The target is a DUF2505 family protein from Actinomycetes, and the sequence used here may represent a single domain of it. Its binding site combines helices, strands and loops into a largely nonpolar surface with scattered polar and charged side chains. The binder is a 66-residue minibinder that approaches this surface with two helices.

Target sequence: MRHPGGPTVDEPEDPDVAKSLTAQLDIATDLVTAYSLVTDESYVNDVATATGGTDVTVSVTPTHGGGADVVSSRTLPADVPSYAKAMIGETISLTETRTFGPAAADGSRDGTITVAFAGAPVVITGTLRLSAGGGGTLVAVEMTIKAAVPFVGGKIEQLCADQIEAALRQEEKIANSRV

Starting binder sequence: MKKKRDDRDRLYREVVEDIERIIMEMLRKRRRSGDSGEDDEEFDTLLFPFARALVFLSALFRRRRR

Here is the predicted structure of the unmutated complex.
């Protein structure tokens, strides 16, 4: 029996062709206060809960130069057909890691974001930048989404990008409700 | 906002339908090939990414009330 092996199927097999997303959050407070907010455990917990998670955990670890590593995890329930339930279970767990570097001379900070889904072939990586602007704080986000699924990976990546954009708008709203 | 949500919902349904069709065809081919243990590993290797993607999409789009 021969499966579609090798790289020549009807669609690209190259998972390095990924979806990029660029977004910006506006937080209506100064950069120092905004940084304190986005690295606050209560805030991170509220955002994770608002995006549909259960069993939320949050860890904030100070790093060099006033930076921080923010790790959160949560469990998402899924409606799983019986054949998939036997193979991979009924839930997906995700872990989100955000890093924030030291403040530059102008107070700005660079950072990273990674979102990994246990049991799913989707990985999200990106960069964060906090800076003063727009009368408050701007958070610039650039992300790359890779879905390693033949034939449909690009459509999955687009759906993920749409959900990330919605989640970022929700995070912006929560941040601004606290300033 | 309503137009963007409608387009997203259409893409979601389209992708789920595509994945389910692929899974069902793979399962049909497994039955025709016989249910020997040797072929199950090859089919499972091809099947798992699609099954994982379906569960992932179901989880992402399950919450419509929050």

The binder's first helix lies mainly against the target helix bearing K155 and L159, while its second runs among target residues such as L76, I88, F117 and V149. All structures and binding outcomes described here are computed predictions rather than measurements. Each round makes substitutions in the template, the best binder so far, and is compared with it.

## Round 1: V55->H

V55, in the binder's second helix, rests against target V80, I88 and I92. The V55->H variant and the template are predicted to bind about equally well. Histidine keeps I88 and I92, exchanges V80 for A78 and hydrogen-bonds to the backbone of target G89. The new bond may simply offset the cost of partly burying a polar ring, and the template is unchanged.

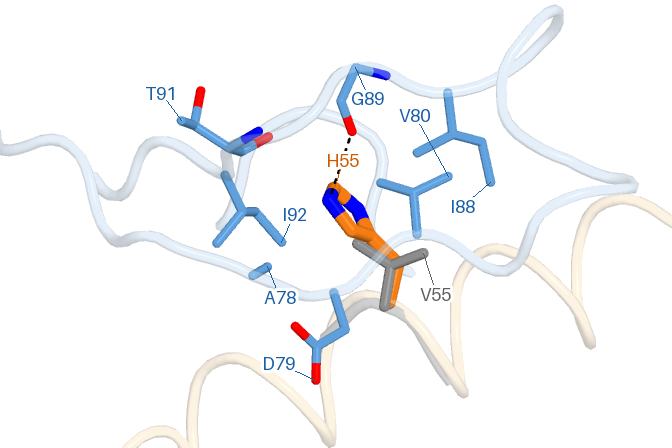
V55->H is shown near target A78, V80, I88, G89 and I92, with the old side chain gray, the new one orange and target residues blue. Throughout, dashed lines are the polar contacts of just the one model drawn; the text follows the consensus of the predictions, so the two can differ.

## Round 2: S33->A + L46->P + R62->Y

Binder S33 and L46 have no persistent target contact, whereas R62 lies along target P77, A78 and D79. Modelled together, the three substitutions hurt binding severely. No reliable bound arrangement emerges, and the set is discarded. Proline could disrupt the second helix and tyrosine removes a positive charge near target D79, but their effects cannot be separated.

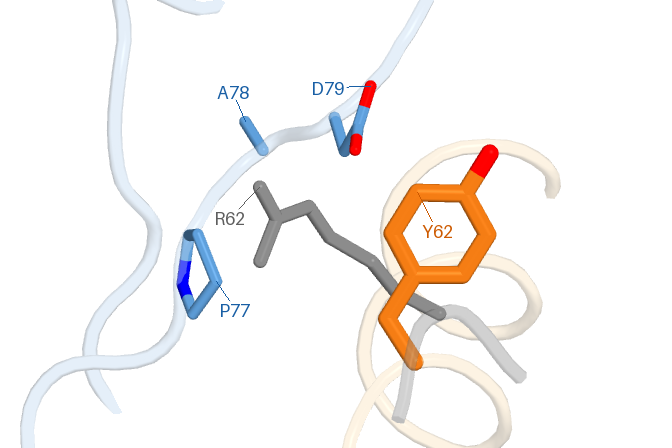
R62->Y is shown beside target P77, A78 and D79.

## Round 3: F56->W

F56, in the second helix, occupies a pocket formed by target F117, A120, V122, I156 and C160. When F56->W is introduced, the predicted complex is weaker. Tryptophan touches the same residues, but neighbouring binder L57 loses target I156 while A59 gains I92. The larger ring probably fits less comfortably and shifts the helix, so phenylalanine stays.

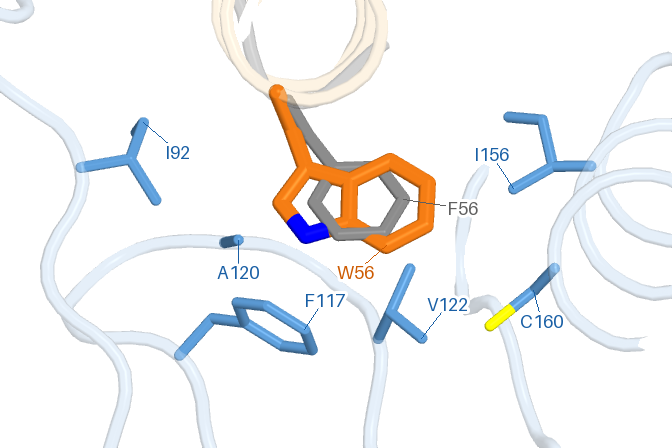
F56->W is shown among target F117, A120, V122, I156 and C160.

## Round 4: L47->W + V55->S + F56->N

In the second helix, L47 touches target M87, V55 meets V80, I88 and I92, and F56 fills its pocket. The combined substitutions are expected to make the binder far inferior to the template. The model finds no convincing placement, and none is kept. Small polar groups at 55 and 56 plausibly leave nonpolar target surface uncovered, although the bulky W47 may also contribute.

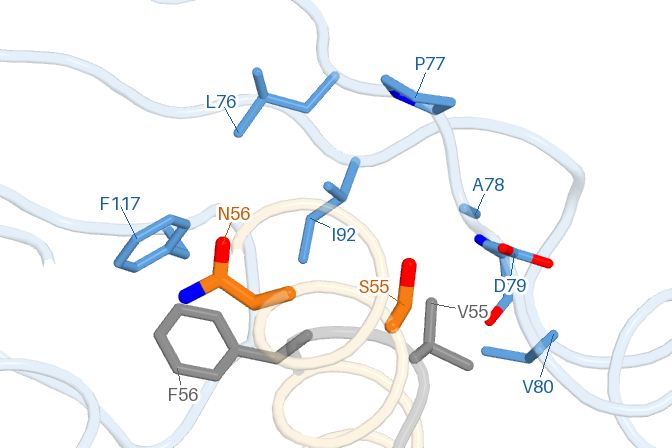
F56->N + V55->S is shown with target L76, A78, V80, I92 and F117.

## Round 5: P49->T

P49, within the second helix, only grazes target P121, A148 and V149. P49->T amounts to a predicted upgrade in binding, and the variant becomes the template. Threonine settles against target P121, while binder L46 gains P150 and F48 gains I88, although the salt bridge from binder D18 to target K155 is lost. Proline cannot donate a backbone hydrogen bond, so its replacement may allow a more regular helix that seats better.

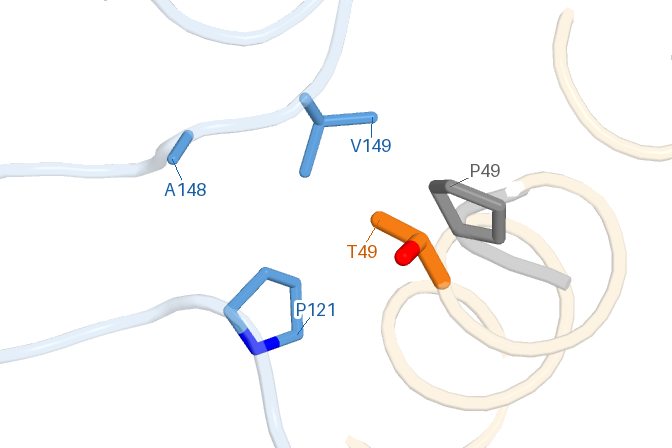
P49->T is shown near target P121, A148 and V149.

## Round 6: L46->M + F56->K + F61->G

Along the second helix, L46 now touches target P150, F56 meets F117, V122, I156 and C160, and F61 covers L159 and Q163. The variant is predicted to bind far more weakly than the template. It yields no dependable complex and is dropped. Lysine would bring a charge into a nonpolar pocket, and glycine both removes a ring and loosens a helix, so either could be responsible.

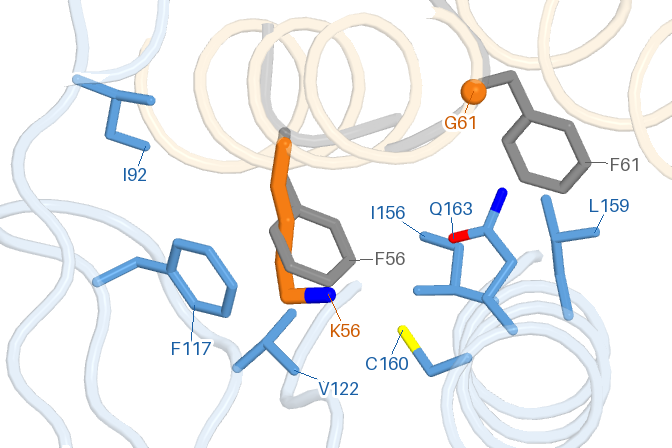
F56->K + F61->G is shown with target F117, V122, I156, L159, C160 and Q163.

## Round 7: V55->H + R63->L + R66->Q

Binder V55 contacts target V80 and I88. R63, late in the second helix, lies against target T51 and G52 and hydrogen-bonds to the T51 backbone, while terminal R66 has no lasting contact. In the model this combination helps binding, and all three substitutions enter the template.

H55 meets target A78, I88 and I92 and hydrogen-bonds to the backbones of G89 and T91. L63 turns to the nonpolar target residues L76, L94 and F117, and Q66 remains free. Binder D18 also regains its salt bridge, and R8 forms a hydrogen bond to target Q163. V55->H alone was neutral on an earlier template, so replacing R63 may matter, but no variant isolates that effect.

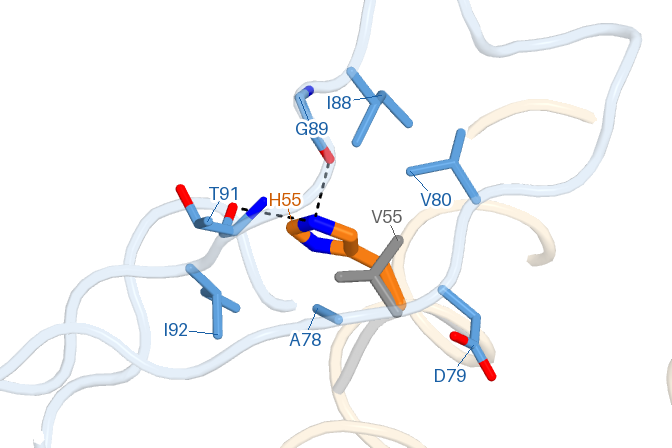
V55->H is shown with target A78, V80, I88, G89, T91 and I92.

## Round 8: D18->S

D18, in the binder's first helix, forms a salt bridge with target K155. With D18->S, the predicted complex is essentially no different. Serine gives up the bridge and merely brushes target V152. The charge pair probably contributes little, as is common where water competes for both partners. The template keeps D18.

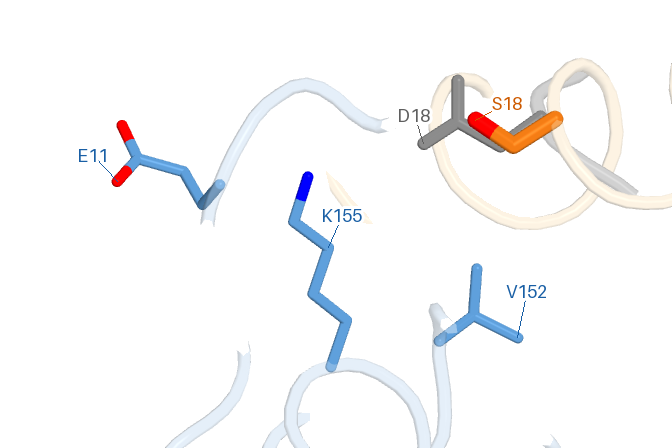
D18->S is shown near target V152 and K155.

## Round 9: Y12->T

Y12, also in the first helix, leans on target L159. Y12->T is expected to leave the binder inferior to the template, and it is not adopted. Threonine still reaches L159, but binder R8 and L60 lose their hydrogen bonds to target Q163, and R62 loses its bond to the P77 backbone. The broad ring may cover L159 and brace the binder better than a short, branched side chain can.

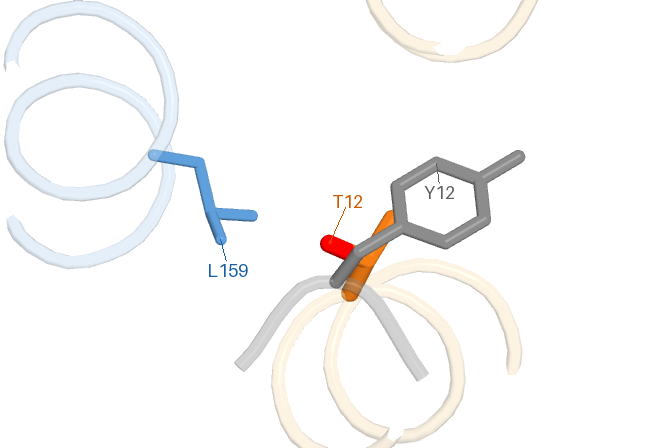
Y12->T is shown against target L159.

## Round 10: M1->Q + R8->Q + L63->N

Binder M1 has no regular target partner, R8 touches target D162 and hydrogen-bonds to Q163, and L63 meets L76, L94 and F117. Together these substitutions are a neutral change in predicted binding, and the template stands. Q1 stays free, Q8 retains only D162 and N63 only L76. Unless the effects cancel, neither the R8 hydrogen bond nor the wider nonpolar reach of L63 is essential.

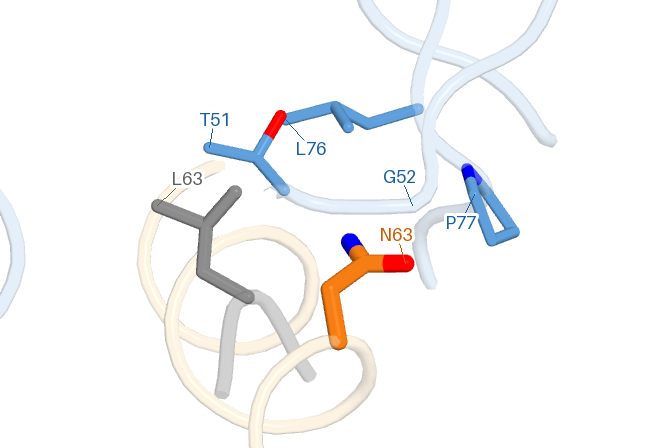
L63->N is shown near target T51, G52, L76 and P77, with the old binder laid onto the new pose.

## Round 11: I22->L

I22, in the first helix, touches target F151. The I22->L variant and the template bind about the same in the prediction. Leucine keeps the contact, suggesting that this loop residue is indifferent to the branching of its partner. Isoleucine is retained.

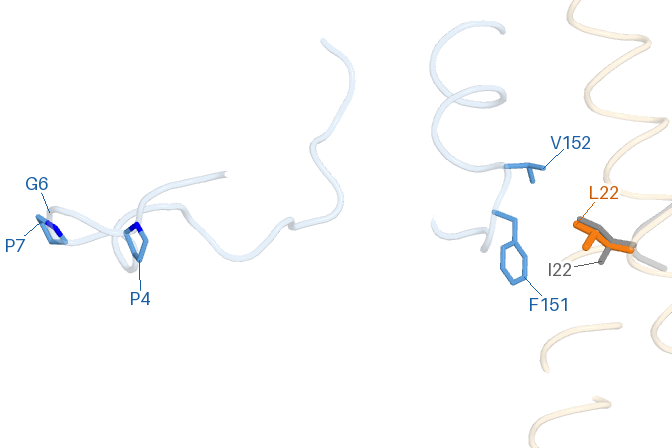
I22->L is shown beside target F151 and V152.

## Round 12: I22->Q + D39->E + R64->L

Binder I22 meets target F151, D39 in the second helix makes no consistent contact, and R64 in the tail touches target A166. As modelled, the set neither helps nor hurts binding appreciably and is not carried forward. Q22 still meets F151, E39 stays clear of the target, and L64 extends to A167 as well as A166. These positions appear peripheral enough to tolerate changes in polarity or length.

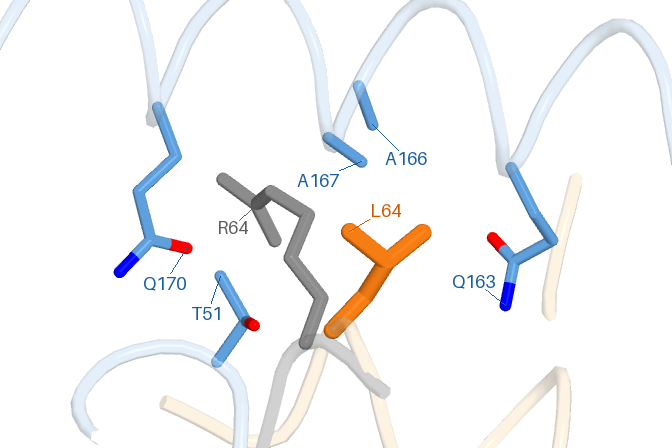
R64->L is shown near target Q163, A166, A167 and Q170.

## Round 13: A59->L

A59, in the second helix, sits against target L76. Introducing A59->L gives a weaker predicted complex, so alanine stays. Leucine reaches target I92 and F117 in addition to L76, but binder L47 loses its hold on target Y83, and R8 its hydrogen bond to Q163. The extra bulk probably displaces the helix, showing how added nonpolar contact can come at the expense of overall fit.

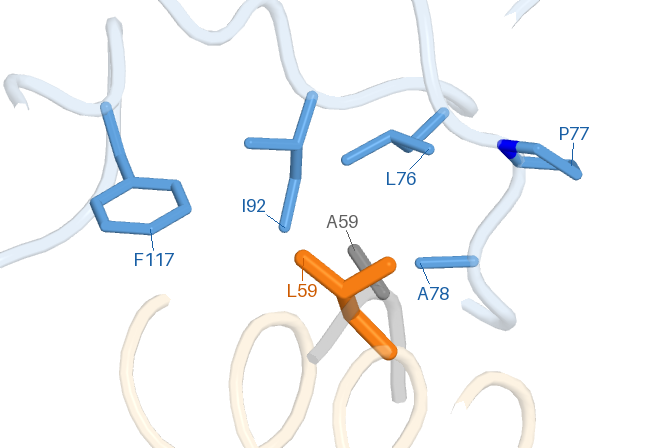
A59->L is shown with target L76, I92 and F117.

## Round 14: L11->V + A51->Y + F56->K

Binder L11 lies against target K155, Q158 and L159. A51 touches target P81 and Y83, hydrogen-bonding to the latter through backbone, and F56 meets F117, A120, V122 and C160. The three substitutions presumably make the binder far inferior to the template in predicted binding. No trustworthy bound structure is obtained, and the variant is set aside. A buried charge at 56 is again a likely cause, though tyrosine at 51 could also crowd the target loop.

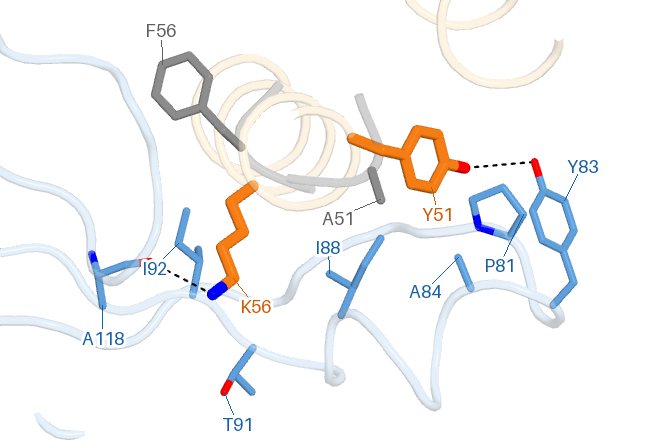
A51->Y + F56->K is shown with target P81, Y83, A84, I88 and I92.

## Round 15: L11->M + L57->Q + R62->E

Binder L11 contacts target K155, Q158 and L159, and L57 contacts I156. R62 hydrogen-bonds to the backbone of target P77 and forms a salt bridge with D79. This set is a large downgrade in predicted binding and is rejected. M11 keeps only L159, Q57 places a polar amide against I156, and E62 brings a negative charge close to D79. Repulsion at 62 and mismatched polarity at 57 are both plausible causes, but neither is tested alone.

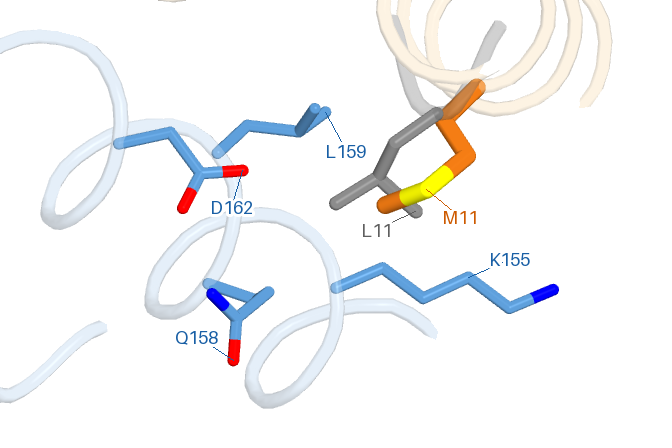
L11->M is shown with target K155, Q158, L159 and D162.

## Round 16: L11->P

L11, in the first helix, spans target K155, Q158 and L159. The L11->P variant is predicted to bind about as well as the template, which remains unchanged. Proline makes only glancing contact with L159, and binder R8 and L60 lose their hydrogen bonds to target Q163. These losses do not explain the even result, particularly since proline suits helices poorly, but they suggest that L11 carries little of the interface.

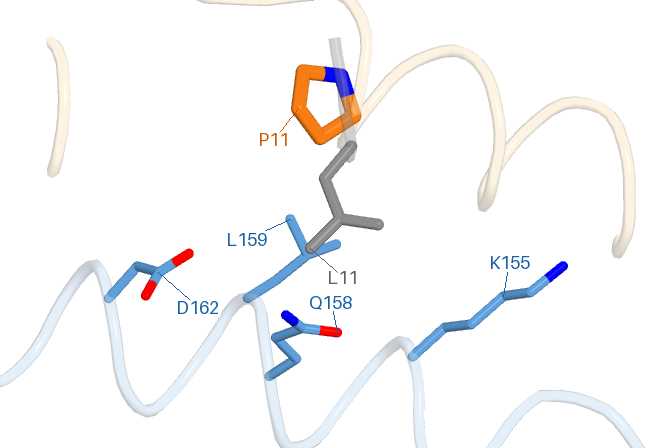
L11->P is shown with target K155, Q158, L159 and D162.

## What the target asks of a binder

The best design is the template from round 7, which carries P49->T + V55->H + R63->L + R66->Q. It is predicted to bind far better than the starting design, with a confidently modelled interface.

Final binder sequence: MKKKRDDRDRLYREVVEDIERIIMEMLRKRRRSGDSGEDDEEFDTLLFTFARALHFLSALFRLRRQ

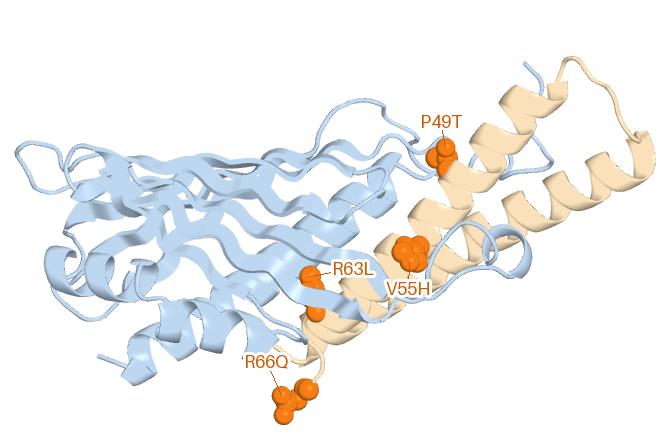
The final complex is shown with the target pale blue, the binder pale orange and the side chains that differ from the start as orange spheres.

The predictions favor an interface carried mainly by the binder's second helix. They prefer phenylalanine to tryptophan at binder position 56, in the pocket around target F117, V122 and C160, and every combination placing a polar or charged residue there fares far worse. They favor threonine over proline at 49 and a small side chain at 59, against target L76. In the first helix, they favor the large ring of Y12 over threonine against target L159.

Evidence from combined substitutions is less direct, but it supports a nonpolar residue at 57 beside target I156 and arginine at 62 beside D79. Histidine at 55 and leucine at 63 belong to the best design, although neither is shown to be necessary. Binder positions 8, 11, 18, 22 and 64 appear tolerant. On these predictions, the changes to avoid are added bulk at 56 or 59, a much smaller residue at 12 and, more tentatively, polarity in the F56 pocket or a negative charge facing target D79.